Designing a minibinder against Arcanobacterium dihydrofolate reductase

The target is dihydrofolate reductase from Arcanobacterium: MSTPHITHSVCPNRPLLGLIFAQGHDGAIGVHGELPWYLPEDLALFQHVTTGSDILMGRKTWDSIPARNRPLANRRNIVVTSANADNFPGAHVVRSAQEAYFNATGKIAWCIGGAGLFDMLADQADLLLITDVDLDVPDADTFAPNWHRRDFCATQVSPEHGWHTSRTGLRFRVTLYVRRGITVPDVDLGL

The starting design is a 64-residue minibinder: MSEEDLTPAEKILSSPKPARSLELYQQMKAAEDDPEEFARLKEEHFEAVNDAFGGDFIYVFIYR

This is the structural model for those sequences.
């Protein structure tokens, strides 16, 4: 028995579900629990886009935020875990990816990771906000979710042509993908 | 150029803590041929990134 697919088009009074992540070539997102790059522009974009929204995350992603900075400010932090909720002060703790989305509010809720939660939610996503980093990561052990490009349209691209060059010298570009049949207001990328 | 001409990302990155983290990154890269200095600056840069961005997702993708 499969879990019901729940999207904005099926349940219109719920937020759009977005996934937000950065990836190198071949979908690489991590090496031994670390980001394989330093891309301050992507960190600034993440803050700008997610502030004011509910954010969905797994336990390990919550644990990766320094304790003095948890929960992430100006965003309701929803954490998926089987652990005791008392271990997550300031978070709204839920027990499944589906429960996380059912509890989300506002116009867009952003799944911020990790890889396991991305995999659980990819088929339900209405939006994908993806930063492509022009970098080979040969030692990558963590990858972006499999998502089906045919189901989405690229509706916003930054820069319009070519690549941004980071202050660190890395090239990157940002694309908002929207699932076909979903109407979305423009997302201010802040770039 | 005034702050009113900056994009939201530019405003964030020009704040003191993000600007310091970038300065340390540049020093670290300039020291790549000096293993002892590189290692020291890498640690300082890592701490500066955590201070500037640690609450905002530096480790979002670290674990499965």

All structures here are computed, so every effect on binding is a prediction rather than a measurement.

What happens on changing the binder's tyrosine 25 to methionine, where its second helix rests against the target's Tyr38 and Thr168? Computed binding goes down, and Tyr25 stays. The variant cannot be placed reliably on the target, so a need for the aromatic ring is only a guess.

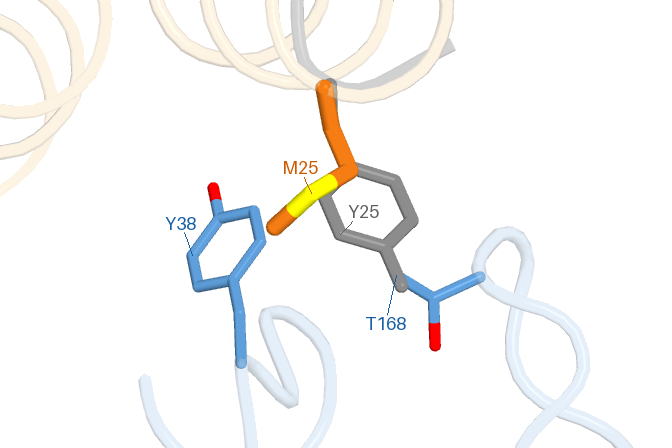
Binder tyrosine 25 (gray) changes to methionine (orange), with the target's Tyr38 and Thr168 in blue. Each close-up shows one of several predicted models, with close polar atoms joined by dashes; the description keeps to bonds found in a majority of the models.

What about changing the binder's phenylalanine 46 to lysine, at a third-helix position with no lasting target contact? Predicted binding is stronger, and this variant becomes the running best. Lys46 forms a salt bridge with the target's Glu34, while the binder's Asn50 meets the target's Pro66. The likely benefit is that an idle hydrophobic group gives way to a complementary charge.

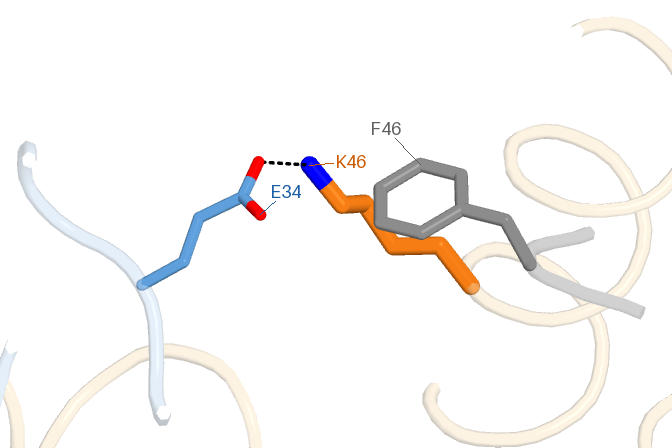
Binder phenylalanine 46 to lysine is shown with the target's Glu34.

The binder's position 18, in its second helix, only grazes the target's Tyr38, so what comes of changing proline 18 to phenylalanine? The substitution is predicted to boost binding and is carried forward. Phe18 lies against the target's Pro40 and Arg167, and the binder shifts, gaining some contacts and losing others. A flat ring suits both proline and the long arginine side chain, which may explain the result, though the shift could contribute.

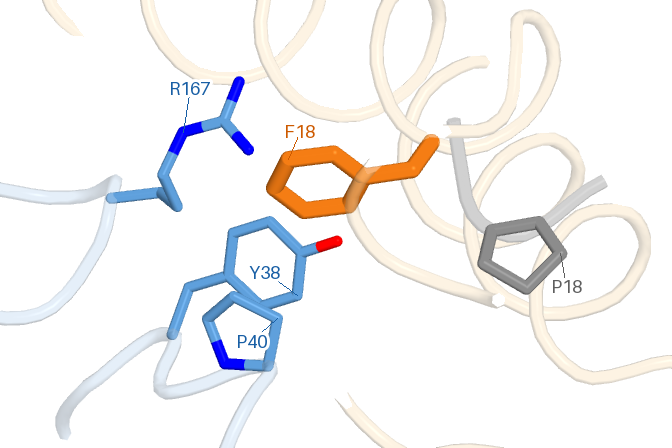
Binder proline 18 to phenylalanine appears with the target's Tyr38, Pro40 and Arg167.

Does it matter if the binder's loop residue that hydrogen-bonds to the target's Gln47 is lengthened, changing aspartate 56 to glutamate? The substitution is predicted to be neutral, so Asp56 remains. Glu56 touches the target's Gln47 and Ala73 and pairs with its Arg75, apparently an even trade for the hydrogen bond.

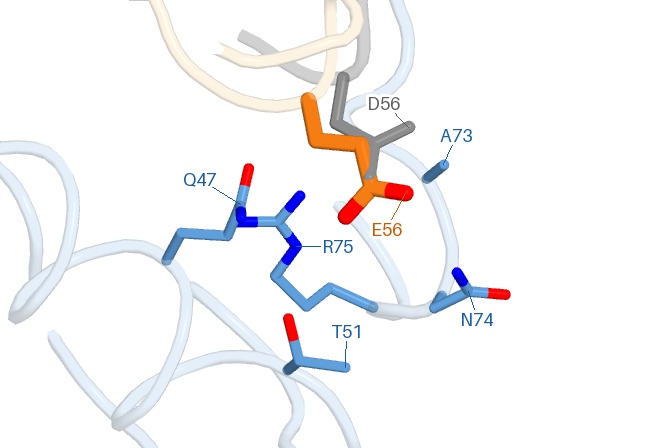
Binder aspartate 56 to glutamate is drawn with the target's Gln47, Ala73 and Arg75.

How does the binder fare on changing phenylalanine 18 to glutamate, beside the target's Pro40 and Arg167? The result is a predicted loss, and Phe18 is retained. Glu18 makes a salt bridge with Arg167 but leaves Pro40, and contacts with the target's Leu191 and Gly33 disappear elsewhere. Covering this patch seems to be worth more than pairing its charge.

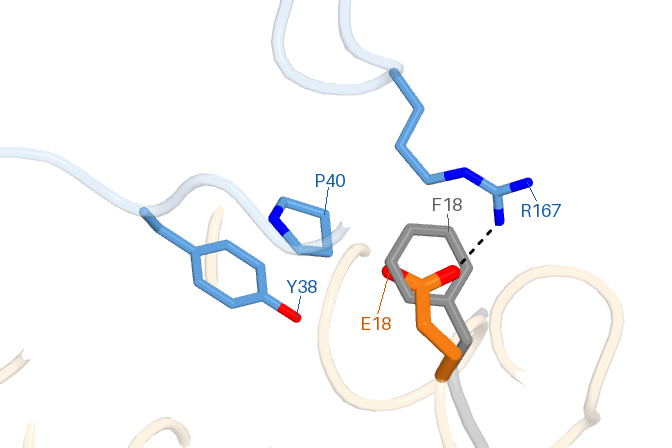
Binder phenylalanine 18 to glutamate is shown with the target's Tyr38, Pro40 and Arg167.

What does an added hydroxyl do, changing the binder's phenylalanine 57 to tyrosine where its loop meets the target's Phe46 and Gln47? Computed binding holds about level, and the running best stands. Tyr57 leaves those partners and just brushes the target's Asn69 and Leu72, suggesting that the ring's exact placement matters little.

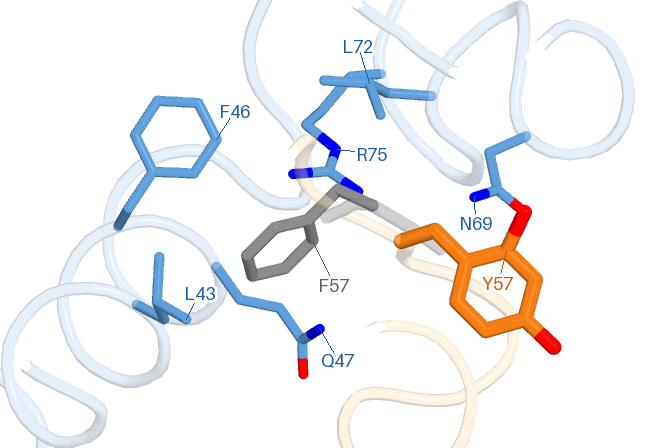
Binder phenylalanine 57 to tyrosine appears with the target's Phe46, Gln47, Asn69 and Leu72.

At the binder's last residue, in light contact with the target's Lys60 and Thr142, what follows from changing arginine 64 to lysine? Predicted binding hardly moves, so Arg64 stays. Lys64 skims the target's Lys60 and Gly116, and either positive side chain seems adequate at this loosely engaged end.

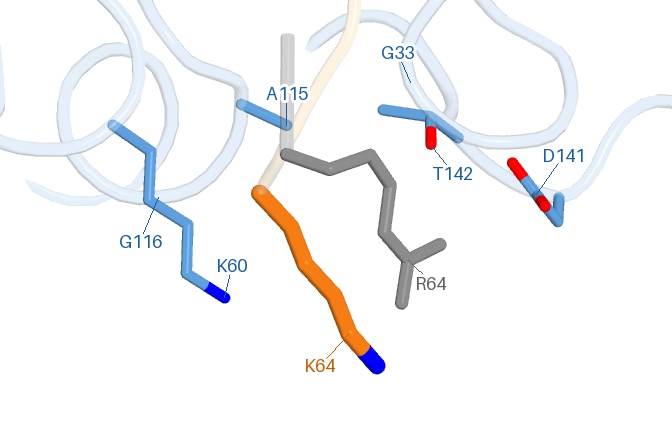
Binder arginine 64 to lysine is drawn with the target's Lys60, Gly116 and Thr142.

The binder's first helix leans on the target's His48 and Gly190 through position 8, so what is the effect of changing proline 8 to glutamate? It is predicted to diminish binding and is dropped. Glu8 finds no stable partner, and the binder's Thr7 and Ala9 lose contacts with the target's terminal Gly190 and Leu191, including a backbone hydrogen bond. The compact proline ring probably helps seat the target's tail.

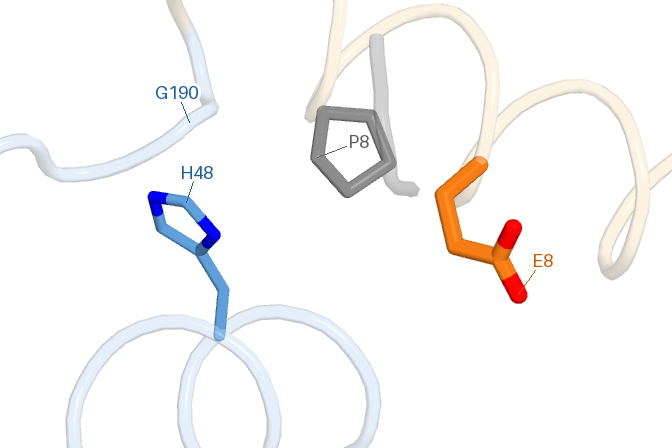
Binder proline 8 to glutamate is shown with the target's His48 and Gly190.

What if the binder's first helix takes a polar side chain, changing leucine 13 to glutamine, where leucine touches the target's Pro40 and Glu41 and its backbone hydrogen-bonds to the target's Arg167? Predicted binding is far weaker, and Leu13 stays. Gln13 keeps the backbone bond and adds a hydrogen bond to Glu41, but no longer covers Pro40. The polar contact apparently cannot replace hydrophobic packing.

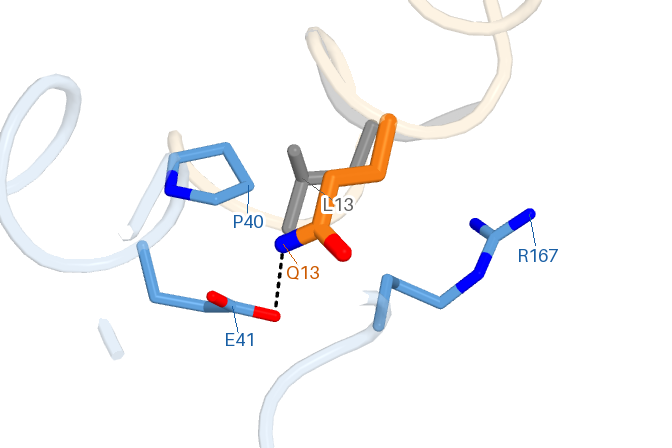
Binder leucine 13 to glutamine appears with the target's Pro40, Glu41 and Arg167.

And what if that side chain is removed from the target's Pro40 and Glu41 altogether, changing the binder's leucine 13 to glycine? Computed binding again goes down sharply, and the variant is discarded. Gly13 retains only the backbone bond to the target's Arg167. Both replacements keep that bond and lose Pro40, which points to leucine's nonpolar side chain as the important part.

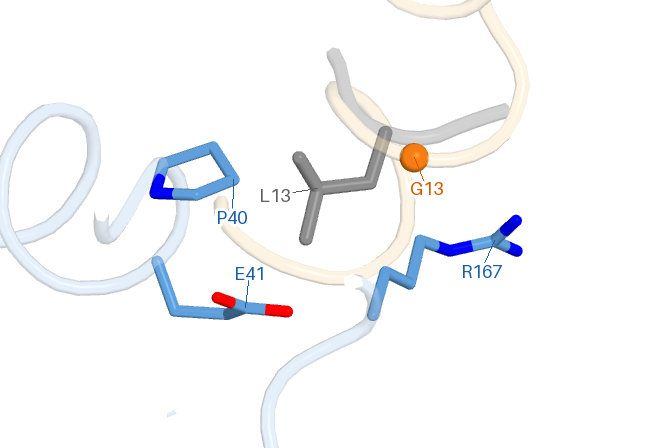
Binder leucine 13 to glycine is drawn with the target's Pro40, Glu41 and Arg167.

What comes of changing the binder's alanine 9 to leucine, at a first-helix position that touches the target's Leu191 and bonds backbone to backbone with its Gly190? The substitution is predicted to be deleterious, so Ala9 remains. Leu9 keeps those contacts and also reaches the target's Ala44, Leu45 and His48. Among the changes elsewhere, however, the binder's Leu13 loses its bond to the target's Arg167, and the binder's Phe53 leaves the target's Pro40. The extra bulk may disturb the surrounding fit.

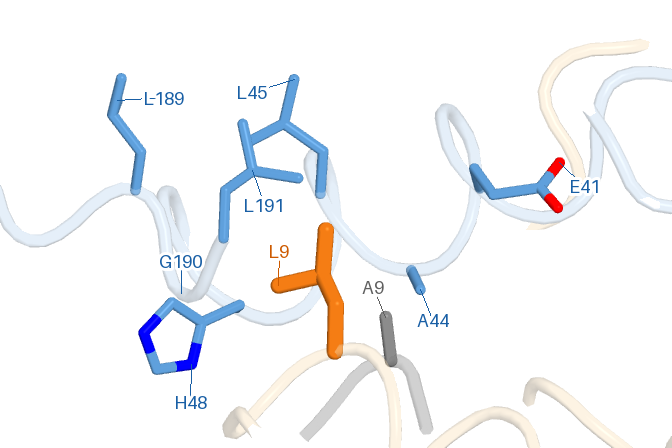
Binder alanine 9 to leucine is shown with the target's Ala44, Leu45, His48, Gly190 and Leu191.

In the binder's closing loop, against the target's Leu35, what does changing phenylalanine 61 to leucine do? Predicted binding is much the same, and Phe61 is kept. Leu61 gives up Leu35 and makes a backbone hydrogen bond to the target's Ser64, perhaps a balanced exchange.

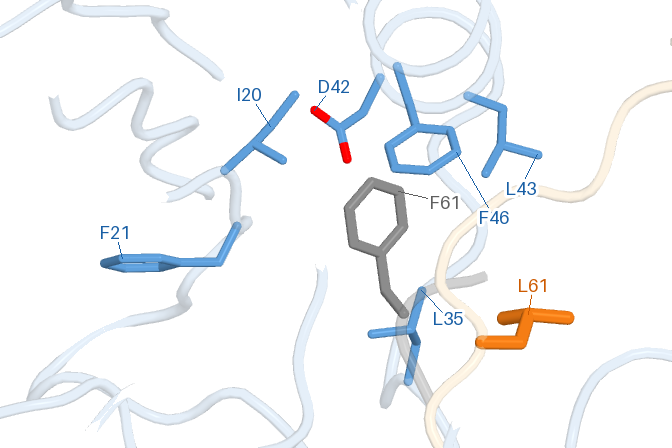
Binder phenylalanine 61 to leucine appears with the target's Leu35, Leu43 and Phe46.

How much rides on the hydrogen bond from the binder's third helix to the target's Asn69 when changing asparagine 50 to valine removes its polar group? Computed binding is essentially unchanged, and Asn50 stays. Val50 only brushes the target's Arg68 and Asn69, so the bond probably contributes little, as is common for groups that water can also satisfy.

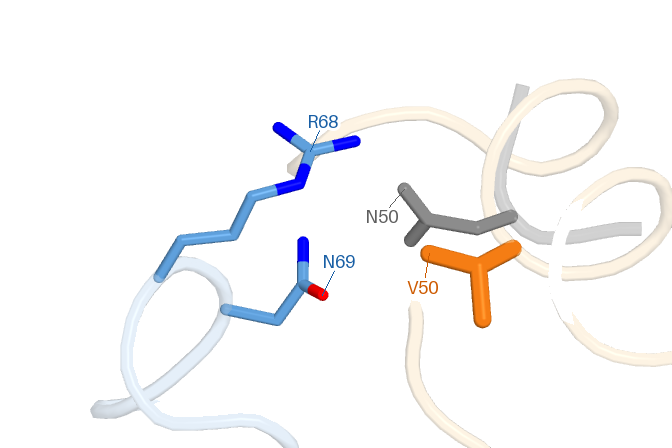
Binder asparagine 50 to valine is drawn with the target's Arg68 and Asn69.

What happens on changing the binder's alanine 52 to leucine, at a third-helix position with no consistent target partner? This brings a predicted gain, and the variant becomes the running best. Leu52 makes only glancing contact with the target's Tyr38, but the binder shifts, settling its Ser21 against Tyr38 and its Asp56 against the target's Gln47 while some other contacts lapse. The benefit may come from this repositioning, since leucine's own contact hardly explains it.

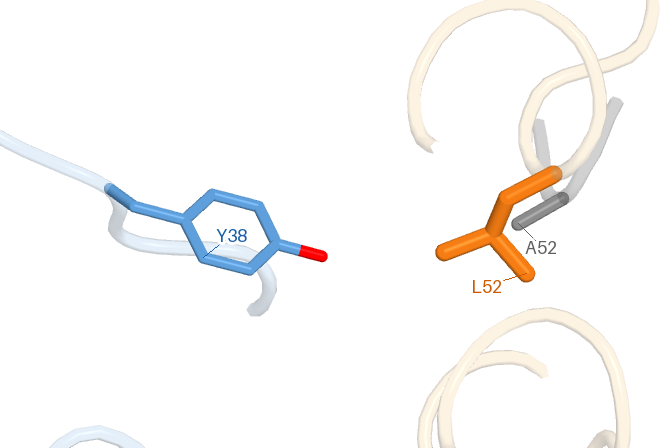
Binder alanine 52 to leucine is shown with the target's Tyr38.

With Leu52 in place and the binder's position 61 now just skimming the target's Gly33 and Ser64, what does changing phenylalanine 61 to leucine do this time? It is again predicted to be neutral and is not adopted. Leu61 has no persistent target contact, consistent with a position that contributes little in either setting.

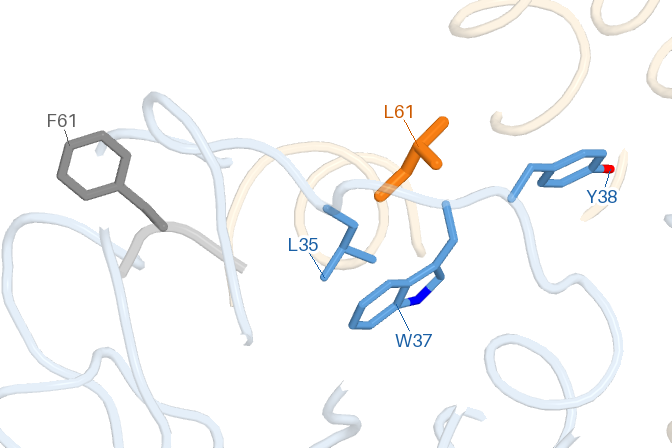
Binder phenylalanine 61 to leucine appears with the target's Leu35, Trp37 and Tyr38, the earlier binder superimposed on the new pose.

How does a ring fare beside the target's Gly190 and Leu191, changing the binder's alanine 9 to phenylalanine? The predicted loss is large, and Ala9 stays. Phe9 reaches the target's Glu41, Ala44 and Leu45, but the binder moves, the backbone bond to Gly190 breaks, and the binder's Asp56 lets go of the target's Gln47 and Arg75. Together with the leucine variant, this suggests that there is little room here.

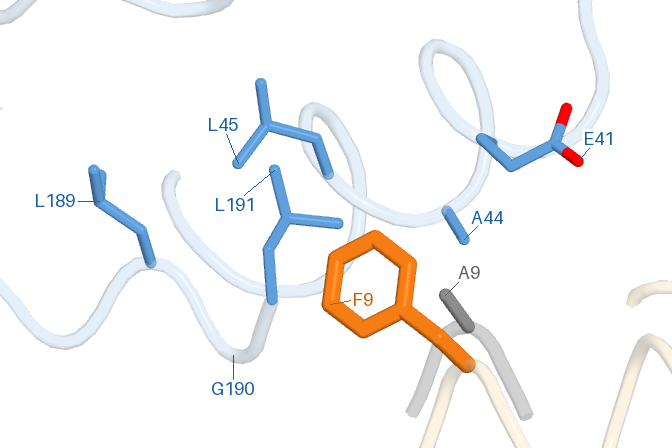
Binder alanine 9 to phenylalanine is drawn with the target's Glu41, Ala44, Leu45, Gly190 and Leu191.

What about trimming a binder loop residue that lightly touches the target's Gly114, Ala115 and Thr142, changing isoleucine 62 to valine? Computed binding stays about where it is, and Ile62 remains. Val62 sits more snugly against the same residues, so the contacts do not explain the lack of change.

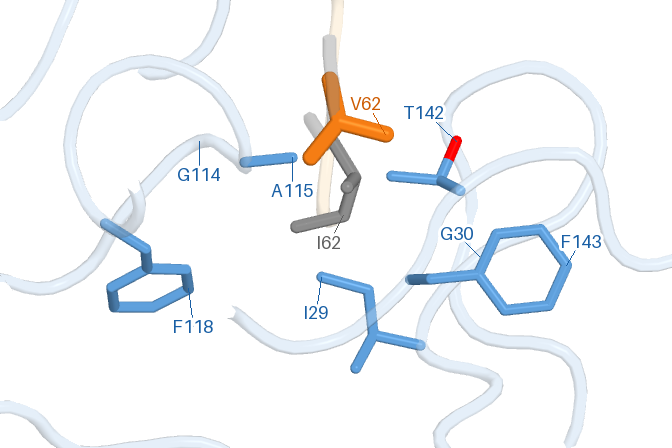
Binder isoleucine 62 to valine is shown with the target's Gly114, Ala115 and Thr142.

Does an extra carbon matter where the binder's loop grazes the target's Gly33, changing valine 60 to isoleucine? There is no clear predicted gain or loss, and Val60 is kept. Ile60 just reaches the target's Leu35 and Ile112, probably too lightly to count.

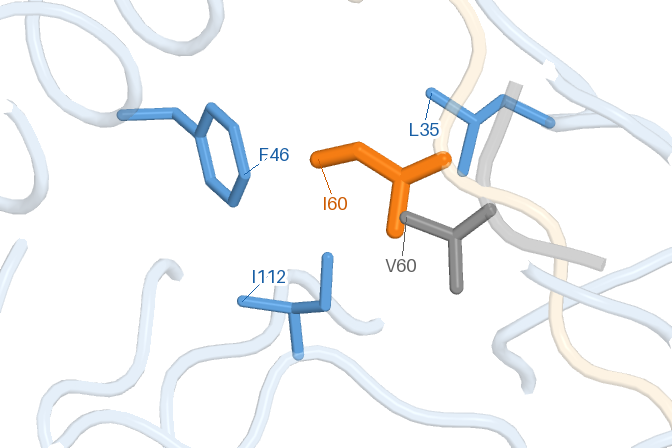
Binder valine 60 to isoleucine appears with the target's Leu35, Phe46 and Ile112.

The best design overall combines phenylalanine 46 to lysine, proline 18 to phenylalanine and alanine 52 to leucine. Its predicted binding is far stronger than that of the starting design, and its interface is modeled with confidence.

Its sequence is: MSEEDLTPAEKILSSPKFARSLELYQQMKAAEDDPEEFARLKEEHKEAVNDLFGGDFIYVFIYR

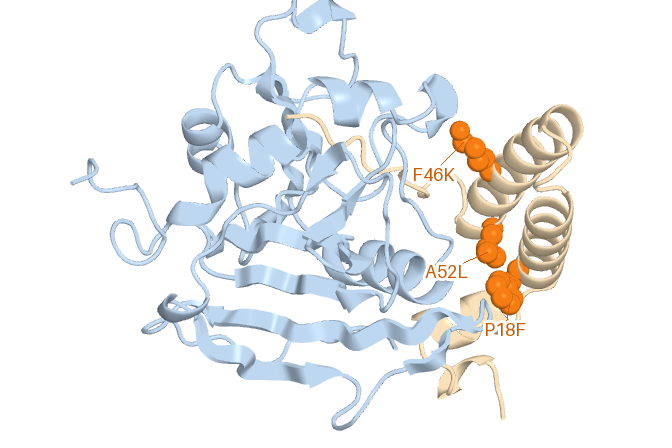
The whole final complex shows the target in pale blue and the binder in pale orange, with side chains that differ from the start as orange spheres.

The predictions favor a binder that covers the target's Pro40 and Arg167 with hydrophobic side chains, leucine at position 13 and phenylalanine at 18. Against the target's tail, they favor proline at binder position 8 and a small alanine at 9, whose backbone bonds to Gly190. Near the target's Tyr38, they prefer tyrosine at binder position 25 and leucine at 52, the latter perhaps acting indirectly. Opposite the target's Glu34, they favor a positive charge at binder position 46.

Binder positions 50, 56, 57, 60, 61, 62 and 64 tolerate the substitutions tried, without predicted benefit. The changes to avoid, by these predictions, are bulk at 9, glutamate at 8 or 18, methionine at 25, and a polar or missing side chain at 13, even when the replacement offers a new hydrogen bond or salt bridge.